An exposed phenylalanine, cradled by the nanobody's framework and CDR2, stands out on this helical face of the HPt domain-containing protein from Marispirochaeta aestuarii. All structures and binding effects here are computed, not measured.

Target sequence: METPFNQSMLQEIYEGDTDLFMELMEMVQNRVFDDMEEIRTLIRRNEHRQLRHKVHQTKSMLVSIAAGPSVSAAENLEAAVREGRDAEYSSLFSSLVFEIRALIAYYKEGNWRSHF

Starting nanobody: QVQLVESGGGLVQAGGSLRLSCVVSGSISSIDELGWYRQAPGKQRELVAAIFSLGITNYVDSVKGRFTISKDNAKKTVYLQMNSLKPEDTADYFCNLFGFSYGRYDVWGQGTQVTVSS

This is the structural model for those sequences.
């Protein structure tokens, strides 16, 4: 199983500053589930402009913590929204939720520290 | 208050099958989204399978084609059918709710042990 973080990006962005990384991860954990709920609602209502904006915001937050697989899932959903491929929204959103849940579980287990 | 109880683990030969159950109880009306995790000795806990609303499922590559997640809302139960088991599937298996309806509960049960012998 691939790790939920891009190890080279973690080192490049944070340069061993685990306190900064933890601070950003706490911010992500406090927001990301609200973002996922909002995205689910926007998909259900087919609110294209608001959905595009929220998915982009969520992606940017995931980039800040070098969450490679989650960023890729967010990019796929963002592209589908940009191109109006609404038949794919639910499946791509489920992939994003899957990666975010994997990320949070990995972070809480503490093994991410070995990459700093 | 939500509680999760895993069961169905055991000792099985490589190539064998097991079906795990996760019974969800407490103040819930339905199971929307749930993941199965596993943790081998000395390893980190990893998400291996998930089921979402509308029946959408996701799996990590190492279990695709061998594991199937399903749910029975009437019984408030989620299953993990594990076929073609390999020794590397040996782990404690846990379920946990993803569901936005249930907030951000981080409650884990005791898990159920799966041991796959060669």
């Amino acid at each position: 199983m691939e790790t939920p973080f891009n190890q080279s990006m973690l080192q490049e962005i944070y340069e061993g500053d685990t306190d900064l990384f933890m601070e950003l991860m706490e911010m992500v954990q406090n927001r990301v589930f609200d973002d996922m709920e909002e995205i689910r609602t926007l998909i259900r209502r087919n609110e294209h402009r608001q959905l595009r904006h929220k998915v982009h915001q969520t992606k940017s937050m995931l980039v800040s913590i070098a969450a490679g697989p989650s960023v890729s899932a967010a990019e796929n959903l963002e592209a589908a929204v940009r191109e109006g491929r609404d038949a794919e929204y639910s499946s791509l959103f489920s992939s994003l939720v899957f990666e975010i849940r994997a990320l949070i579980a990995y972070y809480k287990e503490g093994n991410w520290r070995s990459h700093f | 208050q939500v509680q999760l109880v895993e069961s169905g683990g055991g000792l099985v030969q490589a190539g064998g099958s097991l079906r795990l159950s996760c019974v969800v109880s407490g103040s819930i009306s339905s199971i929307d989204e749930l993941g199965w995790y596993r943790q081998a000795p000395g390893k980190q806990r990893e998400l291996v399978a998930a089921i979402f609303s509308l029946g959408i499922t996701n799996y990590v590559d190492s279990v695709k084609g061998r594991f199937t997640i399903s749910k029975d809302n009437a019984k408030k139960t989620v299953y993990l059918q594990m076929n073609s088991l390999k020794p590397e599937d040996t782990a404690d298996y846990f379920c946990n709710l993803f569901g936005f309806s249930y907030g951000r509960y981080d409650v884990w049960g005791q898990g159920t042990q799966v041991t796959v012998s060669s």

Numbering runs sequentially along each chain, with no antibody scheme. Each mutant is built on the best design so far, the template, and compared with it.

F52->Y + N58->Y + F100->Y leaves the nanobody a far weaker predicted binder. In the template, CDR2's F52 and N58 lie against that phenylalanine, target F98, while CDR3's F100 nestles among target M36, E37, R40, F93 and V97. The mutant has no reliable pose, so the loss can't be traced to one tyrosine.

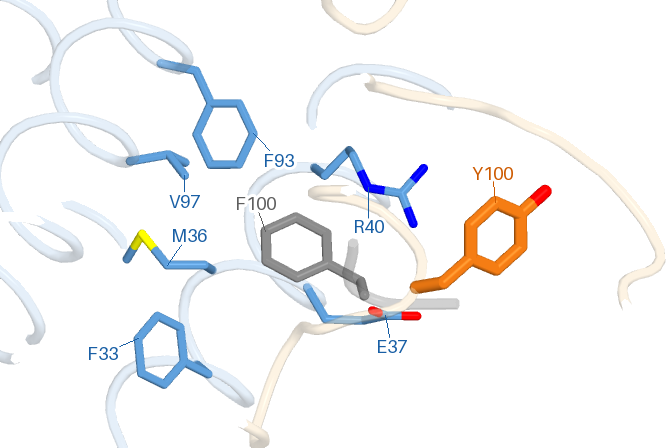
F100->Y among target F33, M36, E37, R40, F93 and V97, with the old side chain gray, the new one orange and target residues blue. In every panel, a dashed line is a polar contact in that particular model; the discussion ignores those that don't recur across predictions.

Predicted affinity after F100->Y alone is reduced. The placement is again uncertain, but the only addition is a hydroxyl, which this largely nonpolar pocket may accommodate poorly.

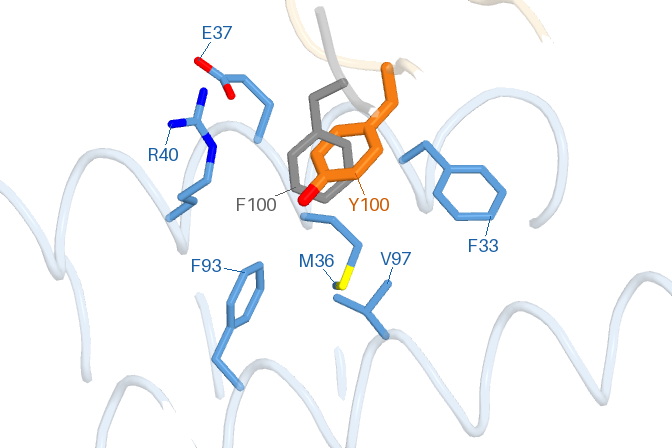
F100->Y with target M36, R40, F93 and V97.

Under F98->L + Y102->G, both in CDR3, modelled affinity goes down sharply. Binder F98 originally rests on target R101 and makes a backbone hydrogen bond with it, while Y102 has no lasting partner. No dependable complex emerges to explain the drop.

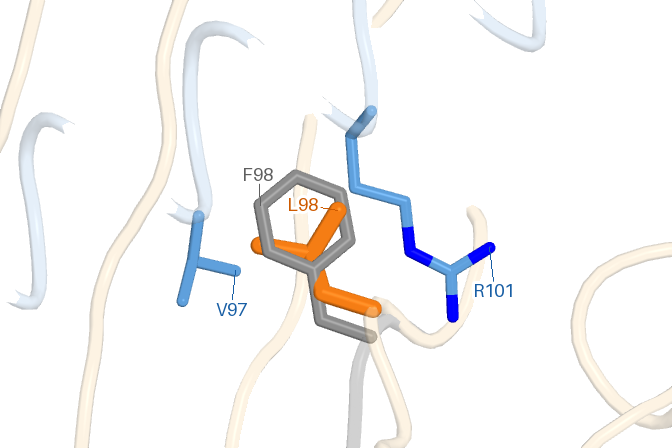
Binder F98->L beside target V97 and R101.

Swapped into the template, E33->Y + D106->Q severely impairs predicted binding. Both edits remove a salt-bridging acid: CDR1's E33 pairs with target R40, and CDR3's D106 with target K108. Losing both is a plausible cause, though the mutant can't be placed with confidence.

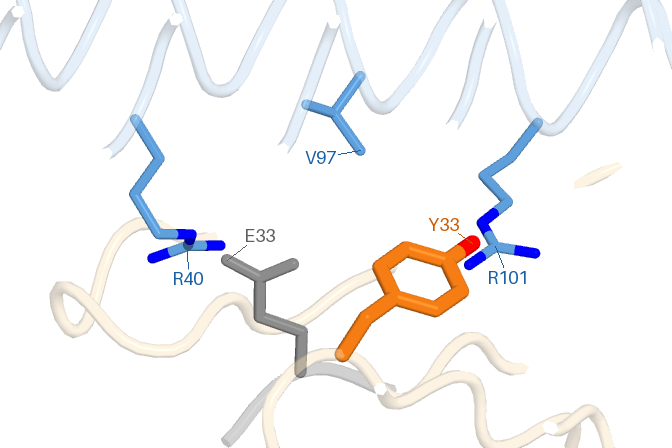
E33->Y near target R40, V97 and R101, with the mutant laid onto the template's pose.

With N58->F + R104->P + D106->A, the target is expected to find the nanobody a far looser partner. The edits remove N58's hydrogen bond to target S95 and the CDR3 salt bridges to target D34 and K108. Proline might also distort the loop, but there is no trustworthy pose to check.

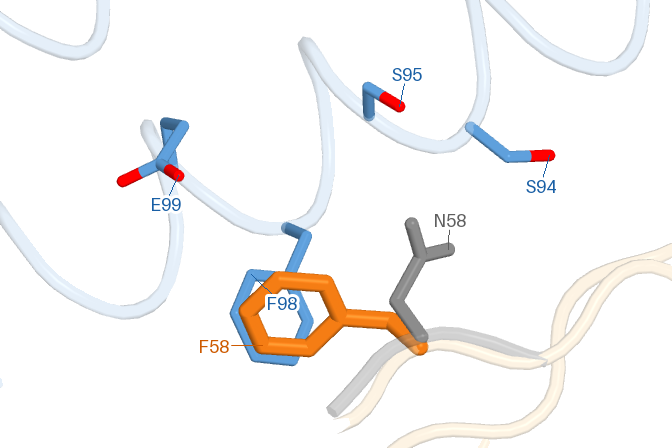
N58->F near target S94, S95 and F98, with the mutant overlaid on the template's pose.

L54->E + Y102->G makes the nanobody a stronger predicted binder and becomes the template. Position 54 in CDR2 only grazes target S90 before and after, and position 102 still has no regular contact, so the contacts don't explain the gain.

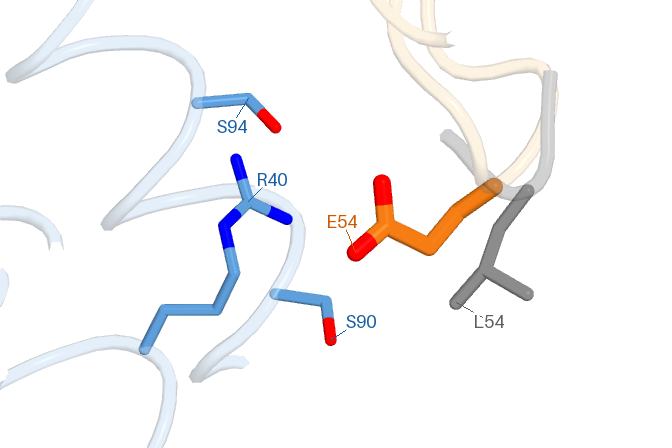
L54->E near target R40, S90 and S94.

Computed affinity after F52->S is improved, and the edit is kept. The ring lay against target S94 and V97, whereas serine just brushes S94. However, binder E54 now forms a salt bridge with target R44, N58 hydrogen-bonds to target S94, and N96 gains a backbone hydrogen bond with target R101, although framework R45 leaves target E109. Removing bulk may let the neighbors settle into better positions.

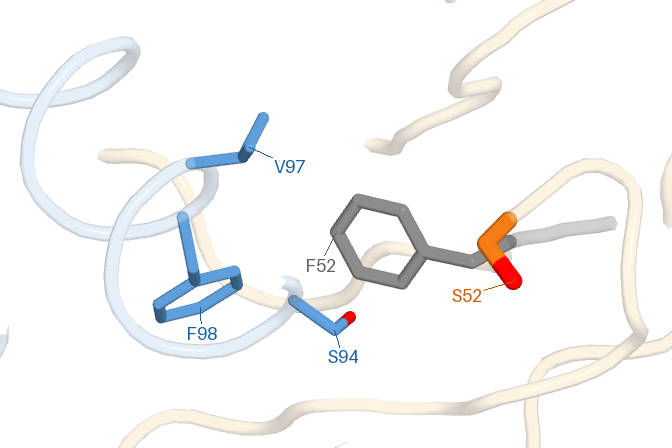
F52->S facing target S94, V97 and F98.

Under L34->M + F98->L + G99->R, predicted affinity goes up, and all three edits carry forward. CDR1's M34 makes a backbone hydrogen bond with target R101, which leucine hardly reached. Binder L98 keeps target F33 and R101 but gives up M36, V97 and I104, and R99 finds no steady partner. Framework Q44 and R45 gain contacts around target E109 and N111, while some CDR3 hydrogen bonds disappear. No single edit can take the credit.

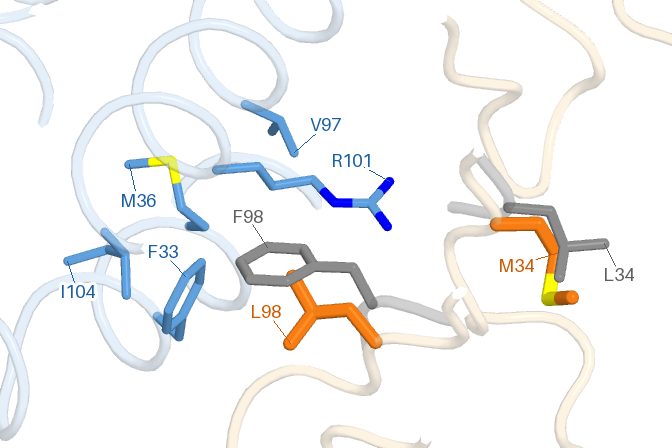
Binder F98->L and L34->M with target F33, M36, V97, R101 and I104.

Introduced into the template, G35->D impairs modelled binding. This CDR1 aspartate turns a glancing contact with target R101 into a salt bridge, but neighboring M34 loses its backbone bond to that arginine. The new pair may not repay that loss and the cost of desolvating an acid.

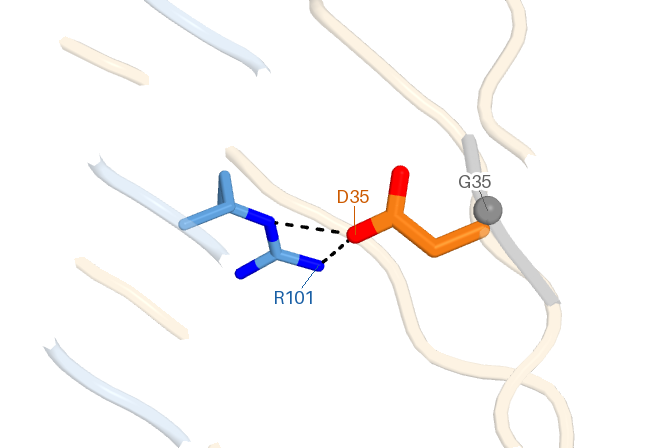
G35->D beside target R101.

If L98->R + S101->F is engineered in, the target gets a far looser predicted partner. Binder F101 gains packing against target E37, but R98 loses target R101 and sits near the likewise positive K108. Binder D106's salt bridge to that lysine disappears, as does V60's contact with target F98. Repulsion is a likely contributor, though the arginine isn't tested alone.

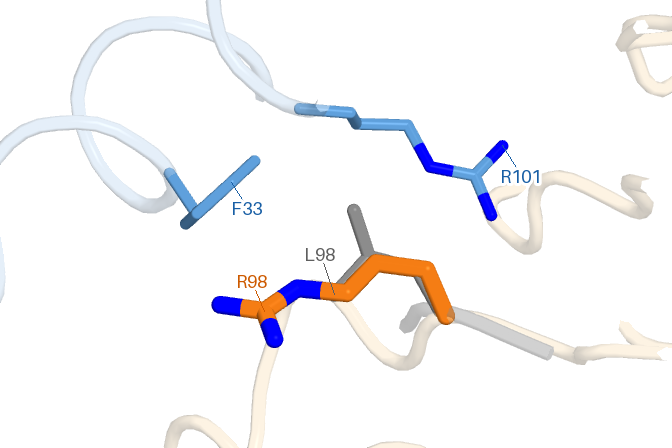
L98->R with target F33 and R101.

E33->A + R104->F + D106->E leaves an about equally good predicted binder, so the template stays. Binder E33 no longer pairs with target R40 in this template and has little to lose. F104 trades faint contacts with target Q29 and N30 for packing on F33, while E106 fails to keep the bridge to target K108. Gains and losses may cancel.

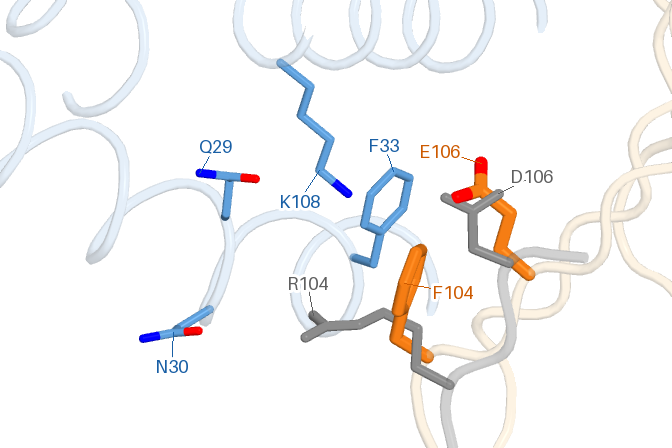
R104->F and D106->E with target Q29, N30, F33 and K108.

Expected affinity after F100->Y on this template is reduced. Tyrosine touches the same target residues as phenylalanine, so the contacts alone don't account for it. A hydroxyl that is crowded or poorly solvated in the pocket would fit both this result and the earlier one.

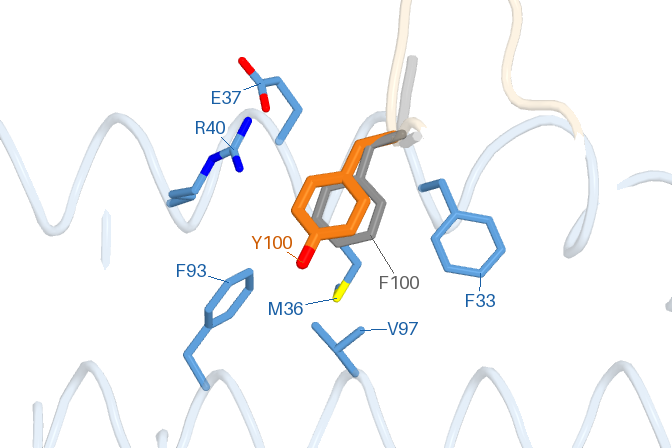
F100->Y surrounded by target F33, M36, E37, R40, F93 and V97.

Under S52->D + R104->F, computed affinity holds roughly steady, and neither edit is kept. Position 52 still only skims target S94, and F104 again leans on target F33. CDR3 gains hydrogen bonds to target E37 and R40, perhaps offset by M34 losing its bond to target R101 and D106 its bridge to target K108.

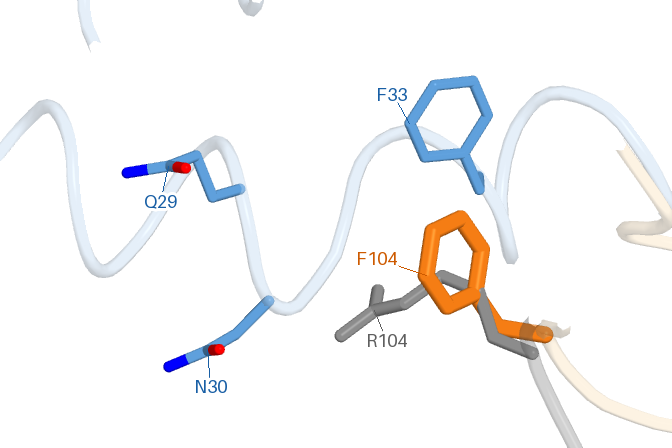
R104->F near target Q29, N30 and F33.

Swapped into the template, E33->A + R104->F weakens predicted binding. A33 remains marginal and F104 reaches target F33 and I104, but framework Y37 and R45 come off target A105 and E109, and N58 loses its bond to the backbone of target S94. The new packing may come at the expense of the fit elsewhere.

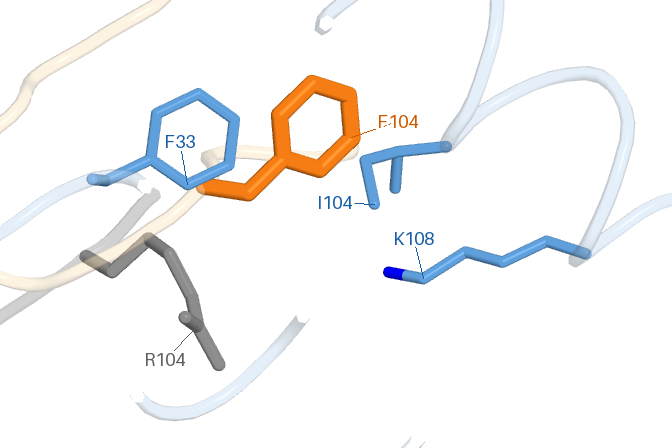
R104->F with target F33, I104 and K108, the template laid onto the mutant's pose.

With N58->L, the target is predicted to find the nanobody a looser partner. Asparagine hydrogen-bonds to target S94, its backbone included, and to S95. The similarly sized leucine still touches both serines and target F98 but cannot make those bonds, which suggests the amide is what matters.

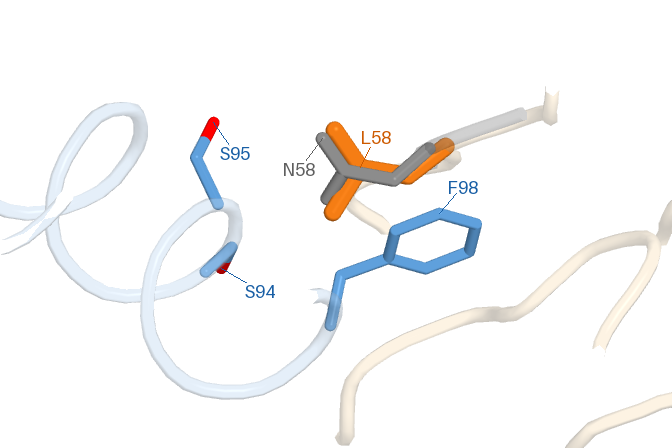
N58->L against target S94, S95 and F98.

E54->Q + I56->T + N58->S leaves a far weaker modelled binder. Q54 loses the salt bridge to target R44, and the shorter S58 loses the bonds to target S94 and S95. T56 gains a hydrogen bond to target S90, but framework Q44 and V60 shed contacts. The damage probably has several sources.

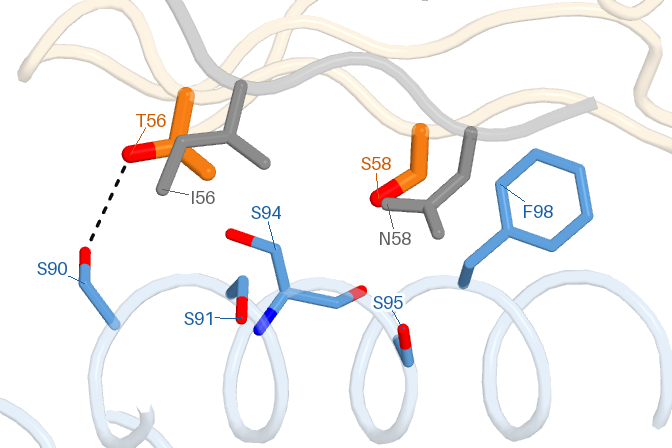
N58->S and I56->T along target S90, S94, S95 and F98.

Predicted affinity after N58->Y + F100->M + S101->N is greatly reduced. Binder S101 only grazes target D34 and E37 in the template, so losing the amide at 58 and the ring at 100 seems the likelier cause. Without a credible pose, that remains a guess.

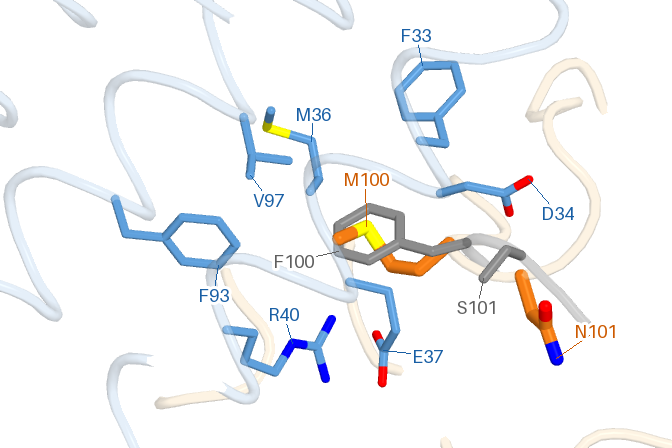
F100->M and S101->N with target D34, M36, E37, R40 and F93.

The best design overall carries L34->M + F52->S + L54->E + F98->L + G99->R + Y102->G. Its interface is confidently modelled, and it is predicted to bind far better than the start. F98->L and Y102->G fare badly as a pair in the starting nanobody yet both end up here, so the surrounding sequence appears to matter.

Final sequence: QVQLVESGGGLVQAGGSLRLSCVVSGSISSIDEMGWYRQAPGKQRELVAAISSEGITNYVDSVKGRFTISKDNAKKTVYLQMNSLKPEDTADYFCNLLRFSGGRYDVWGQGTQVTVSS

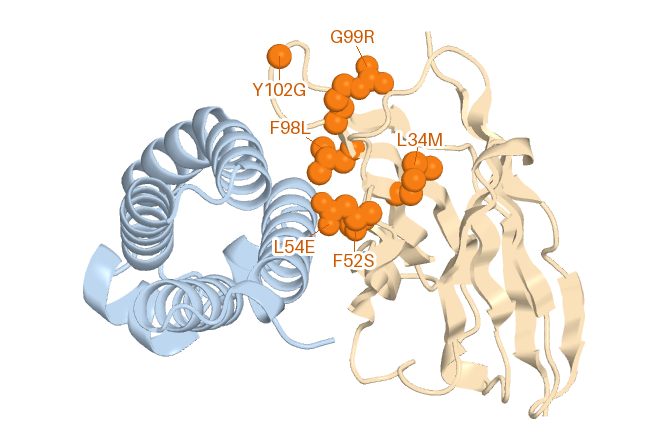
The final complex, with the target pale blue, the binder pale orange and side chains that differ from the start as orange spheres.

For this target, the predictions most clearly favor phenylalanine at binder position 100, in the pocket around target M36, F93 and V97, and asparagine at 58, bonding to target S94 and S95. They also favor a small residue at 52. The best model pairs acids at 54 and 106 with target R44 and K108, and meets target R101 with uncharged M34, N96 and L98. Its nonpolar L47, A50 and V60 cover target F98, while framework Y37, Q44 and R45 hold the stretch from target A105 to N111.

The predictions disfavor a hydroxyl on the ring at 100, losing the amide at 58, an aspartate at 35 and, less certainly, a positive charge at 98. A new salt bridge or aromatic contact tends to bring no predicted gain when existing contacts are lost along with it.